Interviewer: The site on this DUF1460 domain-containing protein mixes charged, polar and greasy side chains across helix and loops. How does a nanobody cover the greasy ones without burying polar groups that have no partner? We start from these sequences.

Target: MMMLIGAALLTFSGVAAADNGKNLDFYNIEEQQLVDMFAQHQGGTPGQSIKDFSRLFLENPYIANRLVGSSDTQEKLVVDFGELDCFTYLDYVESLRHSTSVHNFIENVMYTRYVNGEVNYLTRKHFFSDWVHGGNKVSDVTHLVGNYVVTAPKILNQKEDGGHYIPGLGVKSRDISYIPGDRVDEDTLSLLEDGDYIGIYTNIAGLDVTHTGIFIRGENGPVLRNASSVSTNMKVVDSPFLEYVKSKPGILVYRATDDNG

Starting nanobody: EVQLVESGGGVVQPGGSLRLSCAASGFTVSDHLLYWYRQAAGIERELIASINFDGDINYVDSVKGRFTISRDNSENTMYLQMNSLRAEDTGLYYCATYTLSSGSVETVWGQGTLVTVSS

Co-folded model of the target and the binder:
Amino acid sequence: MMMLIGAALLTFSGVAAADNGKNLDFYNIEEQQLVDMFAQHQGGTPGQSIKDFSRLFLENPYIANRLVGSSDTQEKLVVDFGELDCFTYLDYVESLRHSTSVHNFIENVMYTRYVNGEVNYLTRKHFFSDWVHGGNKVSDVTHLVGNYVVTAPKILNQKEDGGHYIPGLGVKSRDISYIPGDRVDEDTLSLLEDGDYIGIYTNIAGLDVTHTGIFIRGENGPVLRNASSVSTNMKVVDSPFLEYVKSKPGILVYRATDDNG
Amino acid sequence: EVQLVESGGGVVQPGGSLRLSCAASGFTVSDHLLYWYRQAAGIERELIASINFDGDINYVDSVKGRFTISRDNSENTMYLQMNSLRAEDTGLYYCATYTLSSGSVETVWGQGTLVTVSS
């Protein structure tokens, strides 16, 4: 490599990113439909916005592992409404509620999924509790809706054998508060609100949750709206809420806050 | 076509100041998430500051209180005001953003501007 030394300005060509494939696909959702909904929801409550945007994805396919990036593969932003996992589903809904255009929706996905919006494998919010700790506009309201709340210390990213799920990330020591599944009762249901993000607590070492979804008060009762990997589903479905959660170790509840507050 | 061009780098003594510019074309700077990165010799680029479309600003701890990111729509330019410069701030400084095209989202980088802090 040779560089000319002198008074002349050193110039280098910009690096054009190679596109190894399609990373933006709205699937069966039309851009104009999104634009109309953005306008409709300006000034509305976060919960109503989440409820309305979340229903766009009902019946859309579940496909695991669609994000691009690893410890040895450069991170790429993926927006794919036709290939959802339980967490990317929440990313899209939370990003849509902040959006006023398709362009700023894409930037909102960067901010929702990545710490400070930096698209990088190590700044990706790998754990549900990264939403609270990583600056998303949500509050942990688990203590507000639960009559009985357990707080478990976790060393996130550290497996039981001492290895890591995400190489290079290190560990994150956190206290995770949850309501045991068998303690979710009618009082808790009365305090949950449309659009509350639900994490399914796990006792697995190094993880905070194993599944995520959205609480929706439907016409036939409360449901967990979720991208479900259950073999008879493999899509976004509404699961009856109490029946679903009462057999689980517990739930975390994160509530969306207003953009200004 | 989205393009970014950095300028304003140079040689400065410890404790000195520089103002970097990132001139943008093909988009309006107030409508985009924009970044400043730096790269010292032999290490990977590191994010040092960002400003999003809402005007929310983030800095890494090593530059907080010394560096200020800003942007100006009339000049379509992002700035990095660097004060109290230290030897460890030496490196190539890049700005970056993302562009949207049919079926893809891609990162756009500037070419970089060199900052050297030495006595």
């Amino acid at each position: 490599m040779m560089m000319l030394i002198g008074a002349a300005l050193l110039t280098f060509s910009g690096v054009a990113a190679a596109d190894n494939g399609k990373n933006l696909d709205f699937y069966n959702i039309e851009e104009q439909q999104l634009v109309d909904m953005f306008a409709q929801h300006q000034g509305g409550t976060p919960g109503q916005s989440i409820k309305d945007f979340s229903r766009l994805f009902l019946e859309n396919p579940y496909i695991a592992n669609r994000l691009v990036g690893s410890s040895d593969t450069q991170e790429k932003l993926v927006v794919d409404f036709g290939e959802l996992d339980c967490f990317t589903y929440l990313d899209y809904v939370e990003s849509l509620r902040h959006s006023t255009s398709v362009h700023n929706f894409i930037e909102n996905v960067m901010y929702t999924r990545y710490v400070n919006g930096e698209v990088n494998y190590l700044t990706r919010k790998h754990f549900f509790s990264d939403w609270v700790h990583g600056g998303n506009k949500v509050s942990d309201v688990t203590h507000l809706v639960g009559n009985y709340v357990v707080t478990a210390p976790k060393i996130l990213n550290q497996k039981e054998d001492g290895g890591h799920y995400i190489p290079g990330l290190g560990v994150k020591s956190r206290d995770i508060s949850y309501i045991p599944g068998d303690r979710v009762d009618e009082d808790t249901l009365s305090l949950l609100e449309d659009g509350d993000y639900i994490g399914i607590y796990t006792n697995i070492a190094g993880l905070d949750v194993t599944h995520t979804g959205i609480f929706i008060r439907g016409e036939n009762g409360p449901v967990l709206r979720n991208a479900s990997s259950v073999s008879t589903n493999m899509k976004v479905v509404d699961s009856p809420f109490l029946e679903y959660v009462k057999s689980k170790p517990g739930i975390l509840v994160y509530r969306a806050t207003d953009d200004n507050g | 076509e989205v393009q970014l061009v950095e300028s304003g780098g140079g040689v400065v003594q410890p404790g000195g100041s520089l103002r970097l510019s990132c001139a943008a074309s093909g988009f309006t700077v107030s409508d985009h998430l924009l970044y400043w990165y730096r790269q010292a010799a032999g290490i990977e680029r590191e994010l040092i500051a960002s400003i999003n479309f809402d005007g929310d600003i983030n800095y890494v701890d090593s530059v907080k209180g010394r560096f200020t990111i800003s942007r100006d729509n009339s000049e379509n330019t992002m700035y990095l005001q660097m004060n109290s410069l230290r030897a460890e701030d030496t490196g190539l400084y890049y700005c970056a953003t993302y562009t949207l095209s049919s079926g893809s989202v891609e990162t756009v980088w500037g070419q970089g501007t060199l900052v050297t802090v030495s006595s």

Designer: We can compare each mutant with the baseline, the best design so far. All the structures and binding outcomes here are computed predictions, not measurements. Numbering runs sequentially along each chain and follows no antibody scheme.

Interviewer: S50, in the binder's CDR2, only grazes the target's N116. Gain, loss or no change from S50->M?

Designer: A predicted loss. The mutant has no reliable modelled placement, so its contacts are unknown. Methionine may need more room than serine leaves.

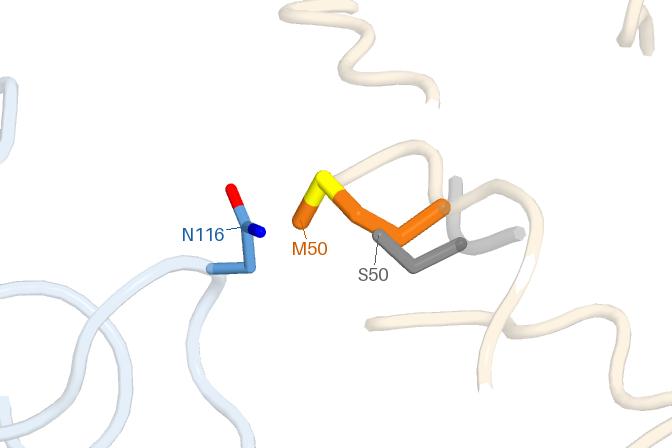
S50->M beside target N116, with the old side chain gray, the new one orange and the target blue. Throughout, dashed lines are the polar contacts of just the one model drawn; the text follows the consensus of the predictions, so the two can differ.

Interviewer: L33 in CDR1 lies against target E107, M110 and G117, and its backbone hydrogen-bonds to E107. Tell me if L33->W compromises binding.

Designer: Yes, predicted binding is compromised, and the arrangement of the complex becomes uncertain. The bulky indole plausibly pushes that backbone away from its partner.

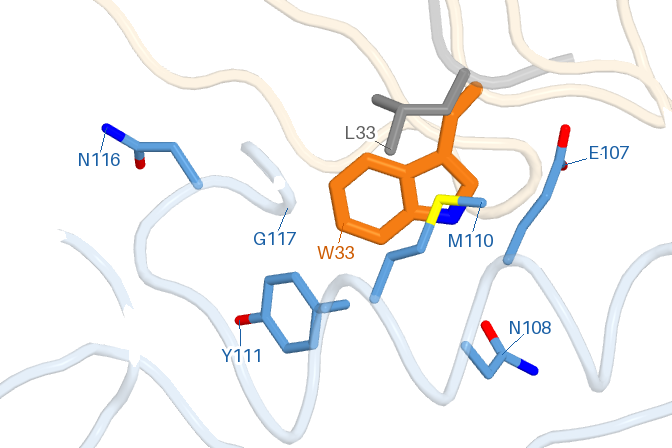
L33->W with target E107, M110, Y111 and G117.

Interviewer: V105 in CDR3 touches target L77 and I106, with a backbone hydrogen bond to N23. Is binding better after V105->K, or not?

Designer: Not. It's predicted to be worse, with no trustworthy docking. A charge beside two hydrophobic side chains probably loses water and gets little in return.

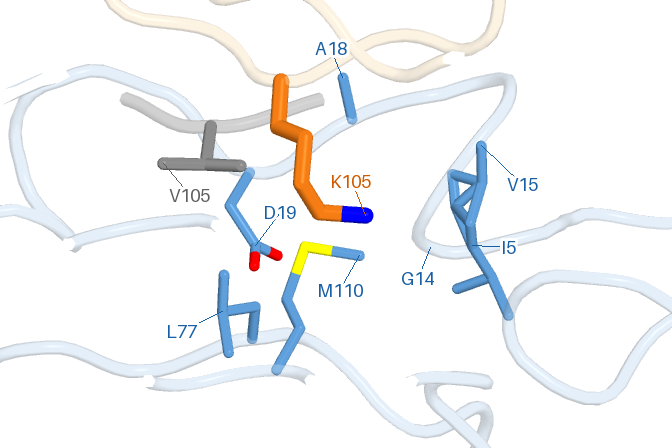
V105->K with target residues including L77 and M110.

Interviewer: Back to the binder's L33, against target E107, M110 and G117. I'm worried L33->H might wreck binding. Should I be?

Designer: Yes, binding is predicted to worsen, and no clear binding mode emerges. Histidine is smaller than tryptophan, so bulk may be only part of the story. Both are rigid rings where a branched aliphatic chain seems to fit.

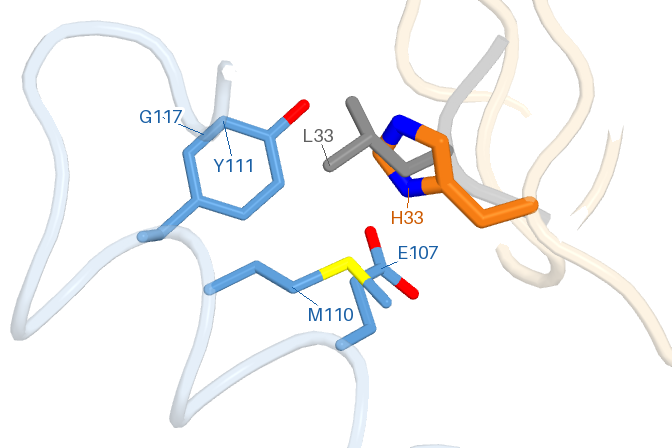
L33->H among target E107, M110, Y111 and G117.

Interviewer: Y98 in CDR3 rests on target M110 and V119. Gain, loss or no change from Y98->Q?

Designer: Loss, as modelled, and the new contacts can't be read reliably. Glutamine lacks the broad ring that presumably covers those hydrophobic residues.

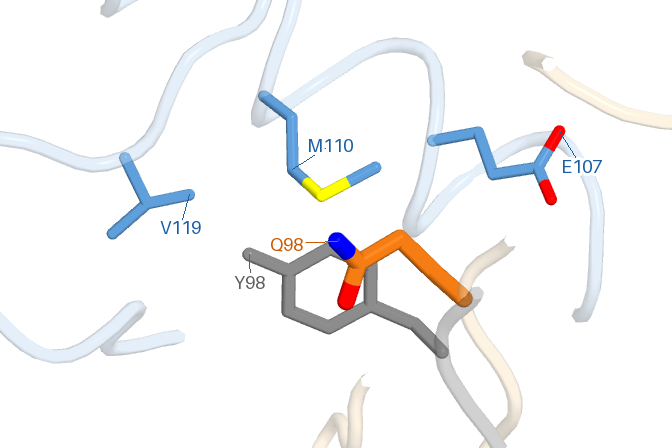
Y98->Q near target E107, M110 and V119.

Interviewer: F53 in CDR2 leans on target N104, E107 and N108. Tell me if F53->W compromises binding.

Designer: Probably, though the prediction leaves some doubt, and the baseline stays. The mutant's position on the target is unresolved. A larger ring may be hard to accommodate against that polar stretch.

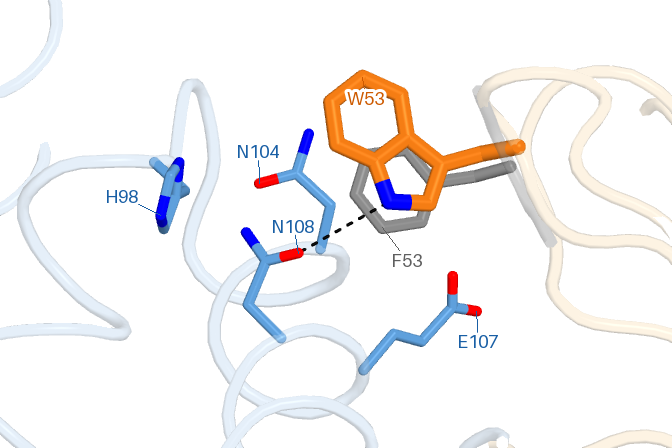
F53->W with target H98, N104, E107 and N108.

Interviewer: Take the binder's Y98 again, on target M110 and V119. Is binding better after Y98->R, or not?

Designer: Not. It's expected to be worse, and there is no dependable geometry to inspect. Arginine is long, but a flexible, charged chain is likely a poor substitute for an aromatic face.

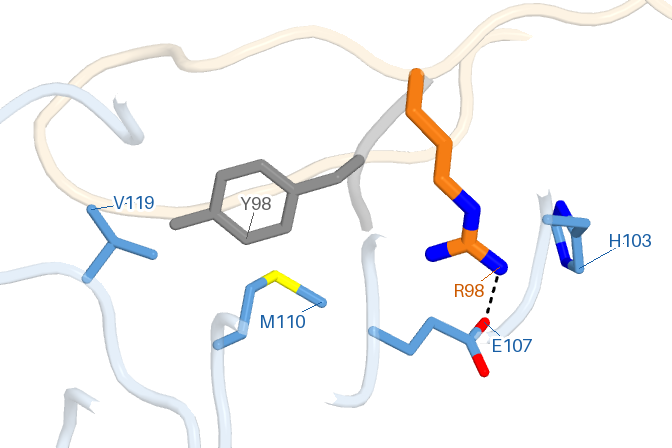
Y98->R with target H103, E107, M110 and V119.

Interviewer: F53->G removes the binder side chain that meets target N104, E107 and N108. I'm worried it might wreck binding. Should I be?

Designer: No, it's predicted to enhance it, and this mutant becomes the baseline. G53 just brushes target E107, while the binder's Y98 gains contact with target H103. I infer that a big hydrophobic ring obstructs this polar patch, and removing it lets neighboring loops settle. That fits the tryptophan result too, though glycine's flexibility could also contribute.

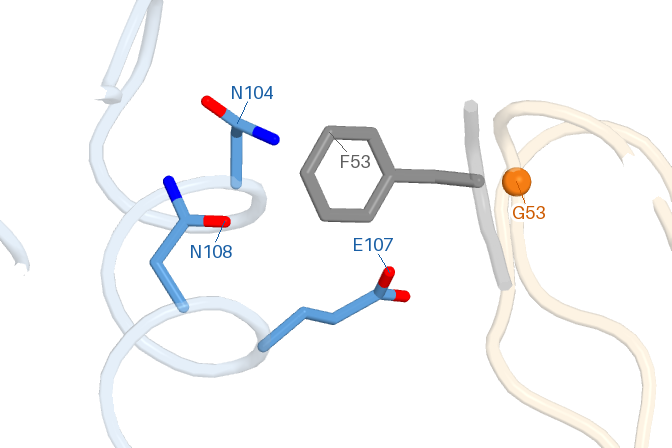
F53->G beside target N104, E107 and N108.

Interviewer: In this baseline, Y98 hydrogen-bonds to target H103 and E107, and presses against both as well as M110. Gain, loss or no change from Y98->T?

Designer: A large predicted loss, with no convincing placement. Threonine keeps a hydroxyl, but is probably too short to reach those partners or fill the ring's space.

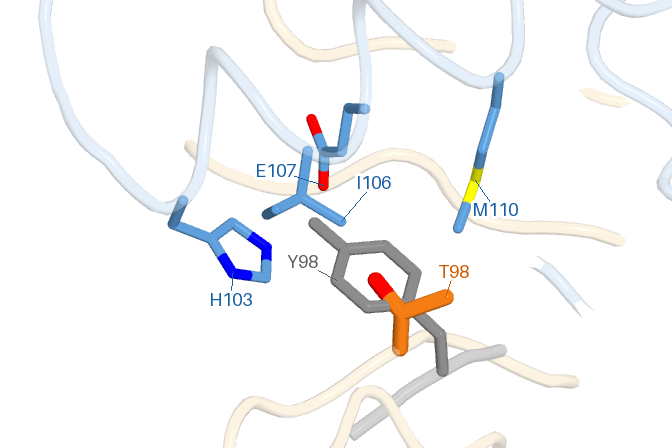
Y98->T facing target H103, I106, E107 and M110.

Interviewer: N52 in CDR2 sits against target Y111. Tell me if N52->I compromises binding.

Designer: Yes, computed binding is compromised, although I52 touches both Y111 and E107 on the target. The added contact may be unhelpful, since isoleucine crowds a carboxylate without offering it a hydrogen bond.

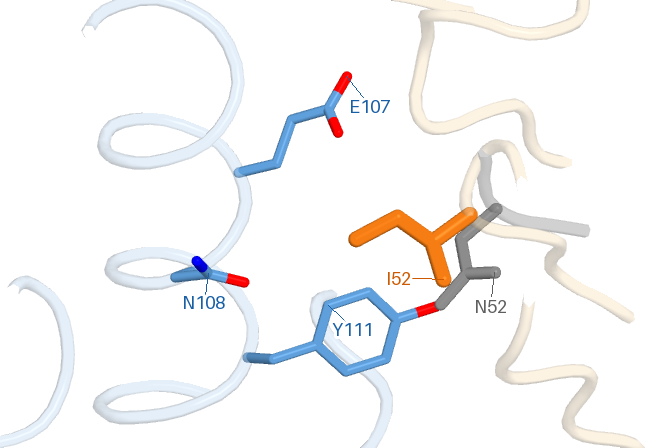
N52->I near target E107, N108 and Y111.

Interviewer: L100 in CDR3 contacts target H103 and I106. Is binding better after L100->Y, or not?

Designer: Not. The prediction is worse. Y100 keeps target I106 but trades H103 for L24. That swap alone doesn't explain the loss, though the longer, stiffer side chain may fit less comfortably.

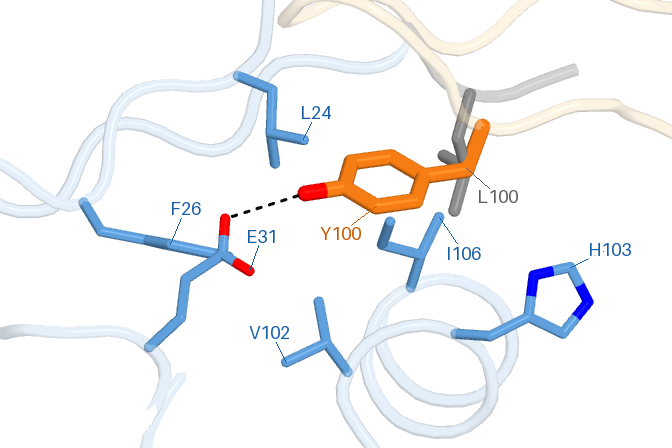
L100->Y with target residues including L24, H103 and I106.

Interviewer: With G53 in place, the binder's Y98 has its hydrogen bonds to target H103 and E107, plus contact with M110. I'm worried Y98->R might wreck binding in this setting. Should I be?

Designer: Yes, binding is predicted to worsen greatly, and the complex is poorly defined. Arginine could in principle pair with target E107, but a nearby opposite charge apparently can't make up for the ring.

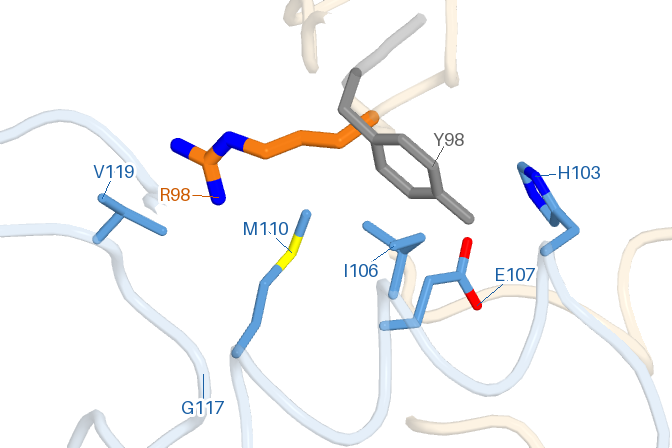
Y98->R among target H103, I106, E107 and M110.

Interviewer: Stay with that tyrosine, spanning target H103, E107 and M110. Gain, loss or no change from Y98->W?

Designer: A predicted gain, so the baseline is now F53->G + Y98->W. Tryptophan covers target H103, I106, E107 and M110, and hydrogen-bonds to E107, though no longer to H103. Nearby, the binder's L100 leaves target H103 and I106 for L24, and the binder's V105 loses its backbone bond to target N23. The indole likely outweighs those losses by covering more helix while still donating a hydrogen bond.

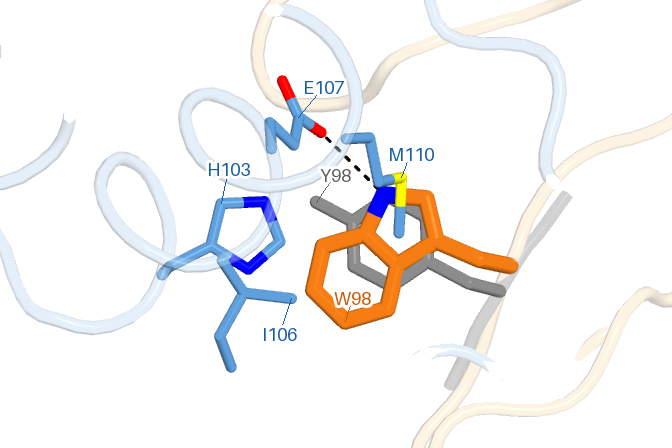
Y98->W against target H103, I106, E107 and M110.

Interviewer: N58 in CDR2 lies against target N116. Tell me if N58->V compromises binding.

Designer: No, predicted binding is intact and about the same, so the baseline keeps asparagine. V58 still meets target N116, suggesting that the binder's amide is dispensable. A salt bridge appears between binder E106 and target K76, without evident net benefit.

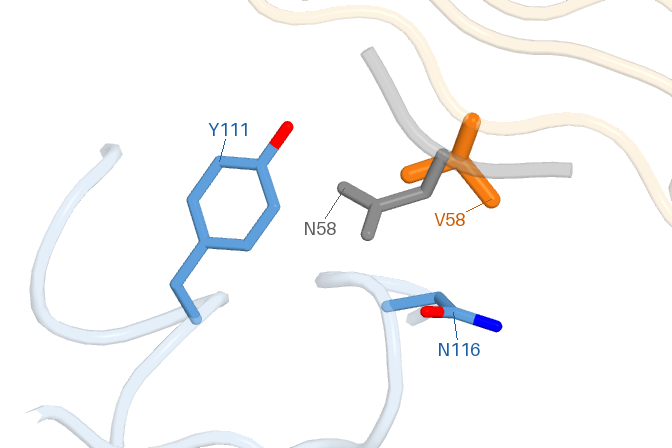
N58->V near target Y111 and N116.

Interviewer: From that same contact between binder N58 and target N116, is binding better after N58->Y, or not?

Designer: Better, yes, and by a large predicted margin. The edit joins the baseline. Y58 still has target N116 as its partner, so the contacts don't explain the size of the gain. Perhaps a flat ring covers that loop residue more fully than asparagine or valine can.

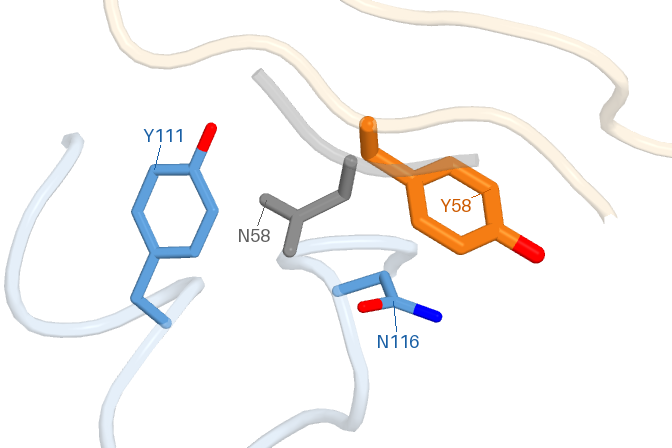
N58->Y near target Y111 and N116.

Interviewer: The binder's V105 now touches just L77 on the target. I'm worried V105->I might wreck binding. Should I be?

Designer: No, it seems to leave predicted binding alone, and valine stays. I105 keeps target L77, adds L24 and restores the backbone bond to N23. Either branched hydrophobic residue appears adequate, unlike lysine, and extra contacts need not mean a better design.

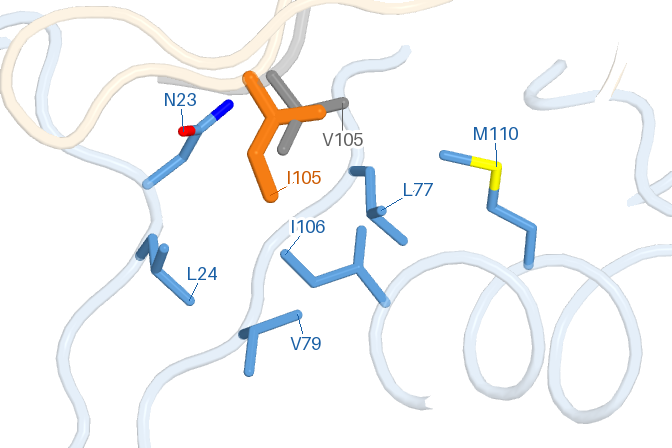
V105->I with target residues including N23, L24 and L77.

Interviewer: Which design comes out best overall?

Designer: F53->G + Y98->W + N58->Y. It is predicted to bind far better than the start, with a confidently modelled interface.

Its sequence: EVQLVESGGGVVQPGGSLRLSCAASGFTVSDHLLYWYRQAAGIERELIASINGDGDIYYVDSVKGRFTISRDNSENTMYLQMNSLRAEDTGLYYCATWTLSSGSVETVWGQGTLVTVSS

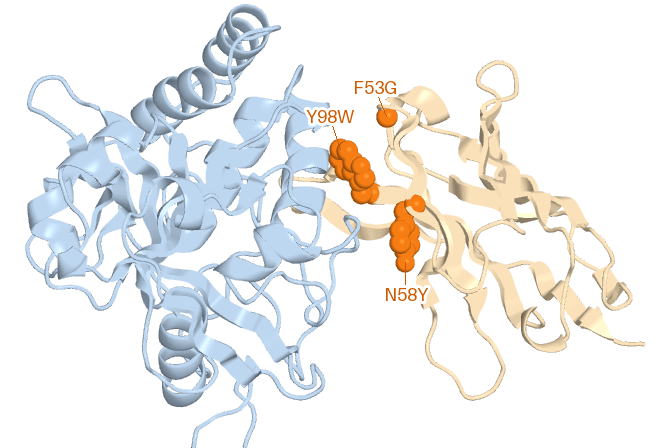
The whole final complex, with the target pale blue, the binder pale orange and the side chains that differ from the start as orange spheres.

Interviewer: So what does this target want from a binder?

Designer: The predictions favor a large aromatic hydrogen-bond donor at binder position 98, lying across target H103, I106, E107 and M110, with tryptophan the best tried. They also favor tyrosine at 58 against target N116, and glycine at 53 beside the helix's polar residues.

Around those, they prefer leucine at binder positions 33 and 100, valine or isoleucine at 105, serine over methionine at 50, and asparagine at 52, which ends up hydrogen-bonded to target Y111. Further modelled hydrogen bonds join binder Y35 and Y37 to target G117 and E118, and binder G103 to the backbone of target N23 and L24, though no mutant tests them.

The predictions argue against losing the ring at binder position 98, putting lysine at 105 or isoleucine at 52, and placing rings at 33, 53 or 100. Aromatic bulk seems to pay only where the target offers it a surface and room to lie.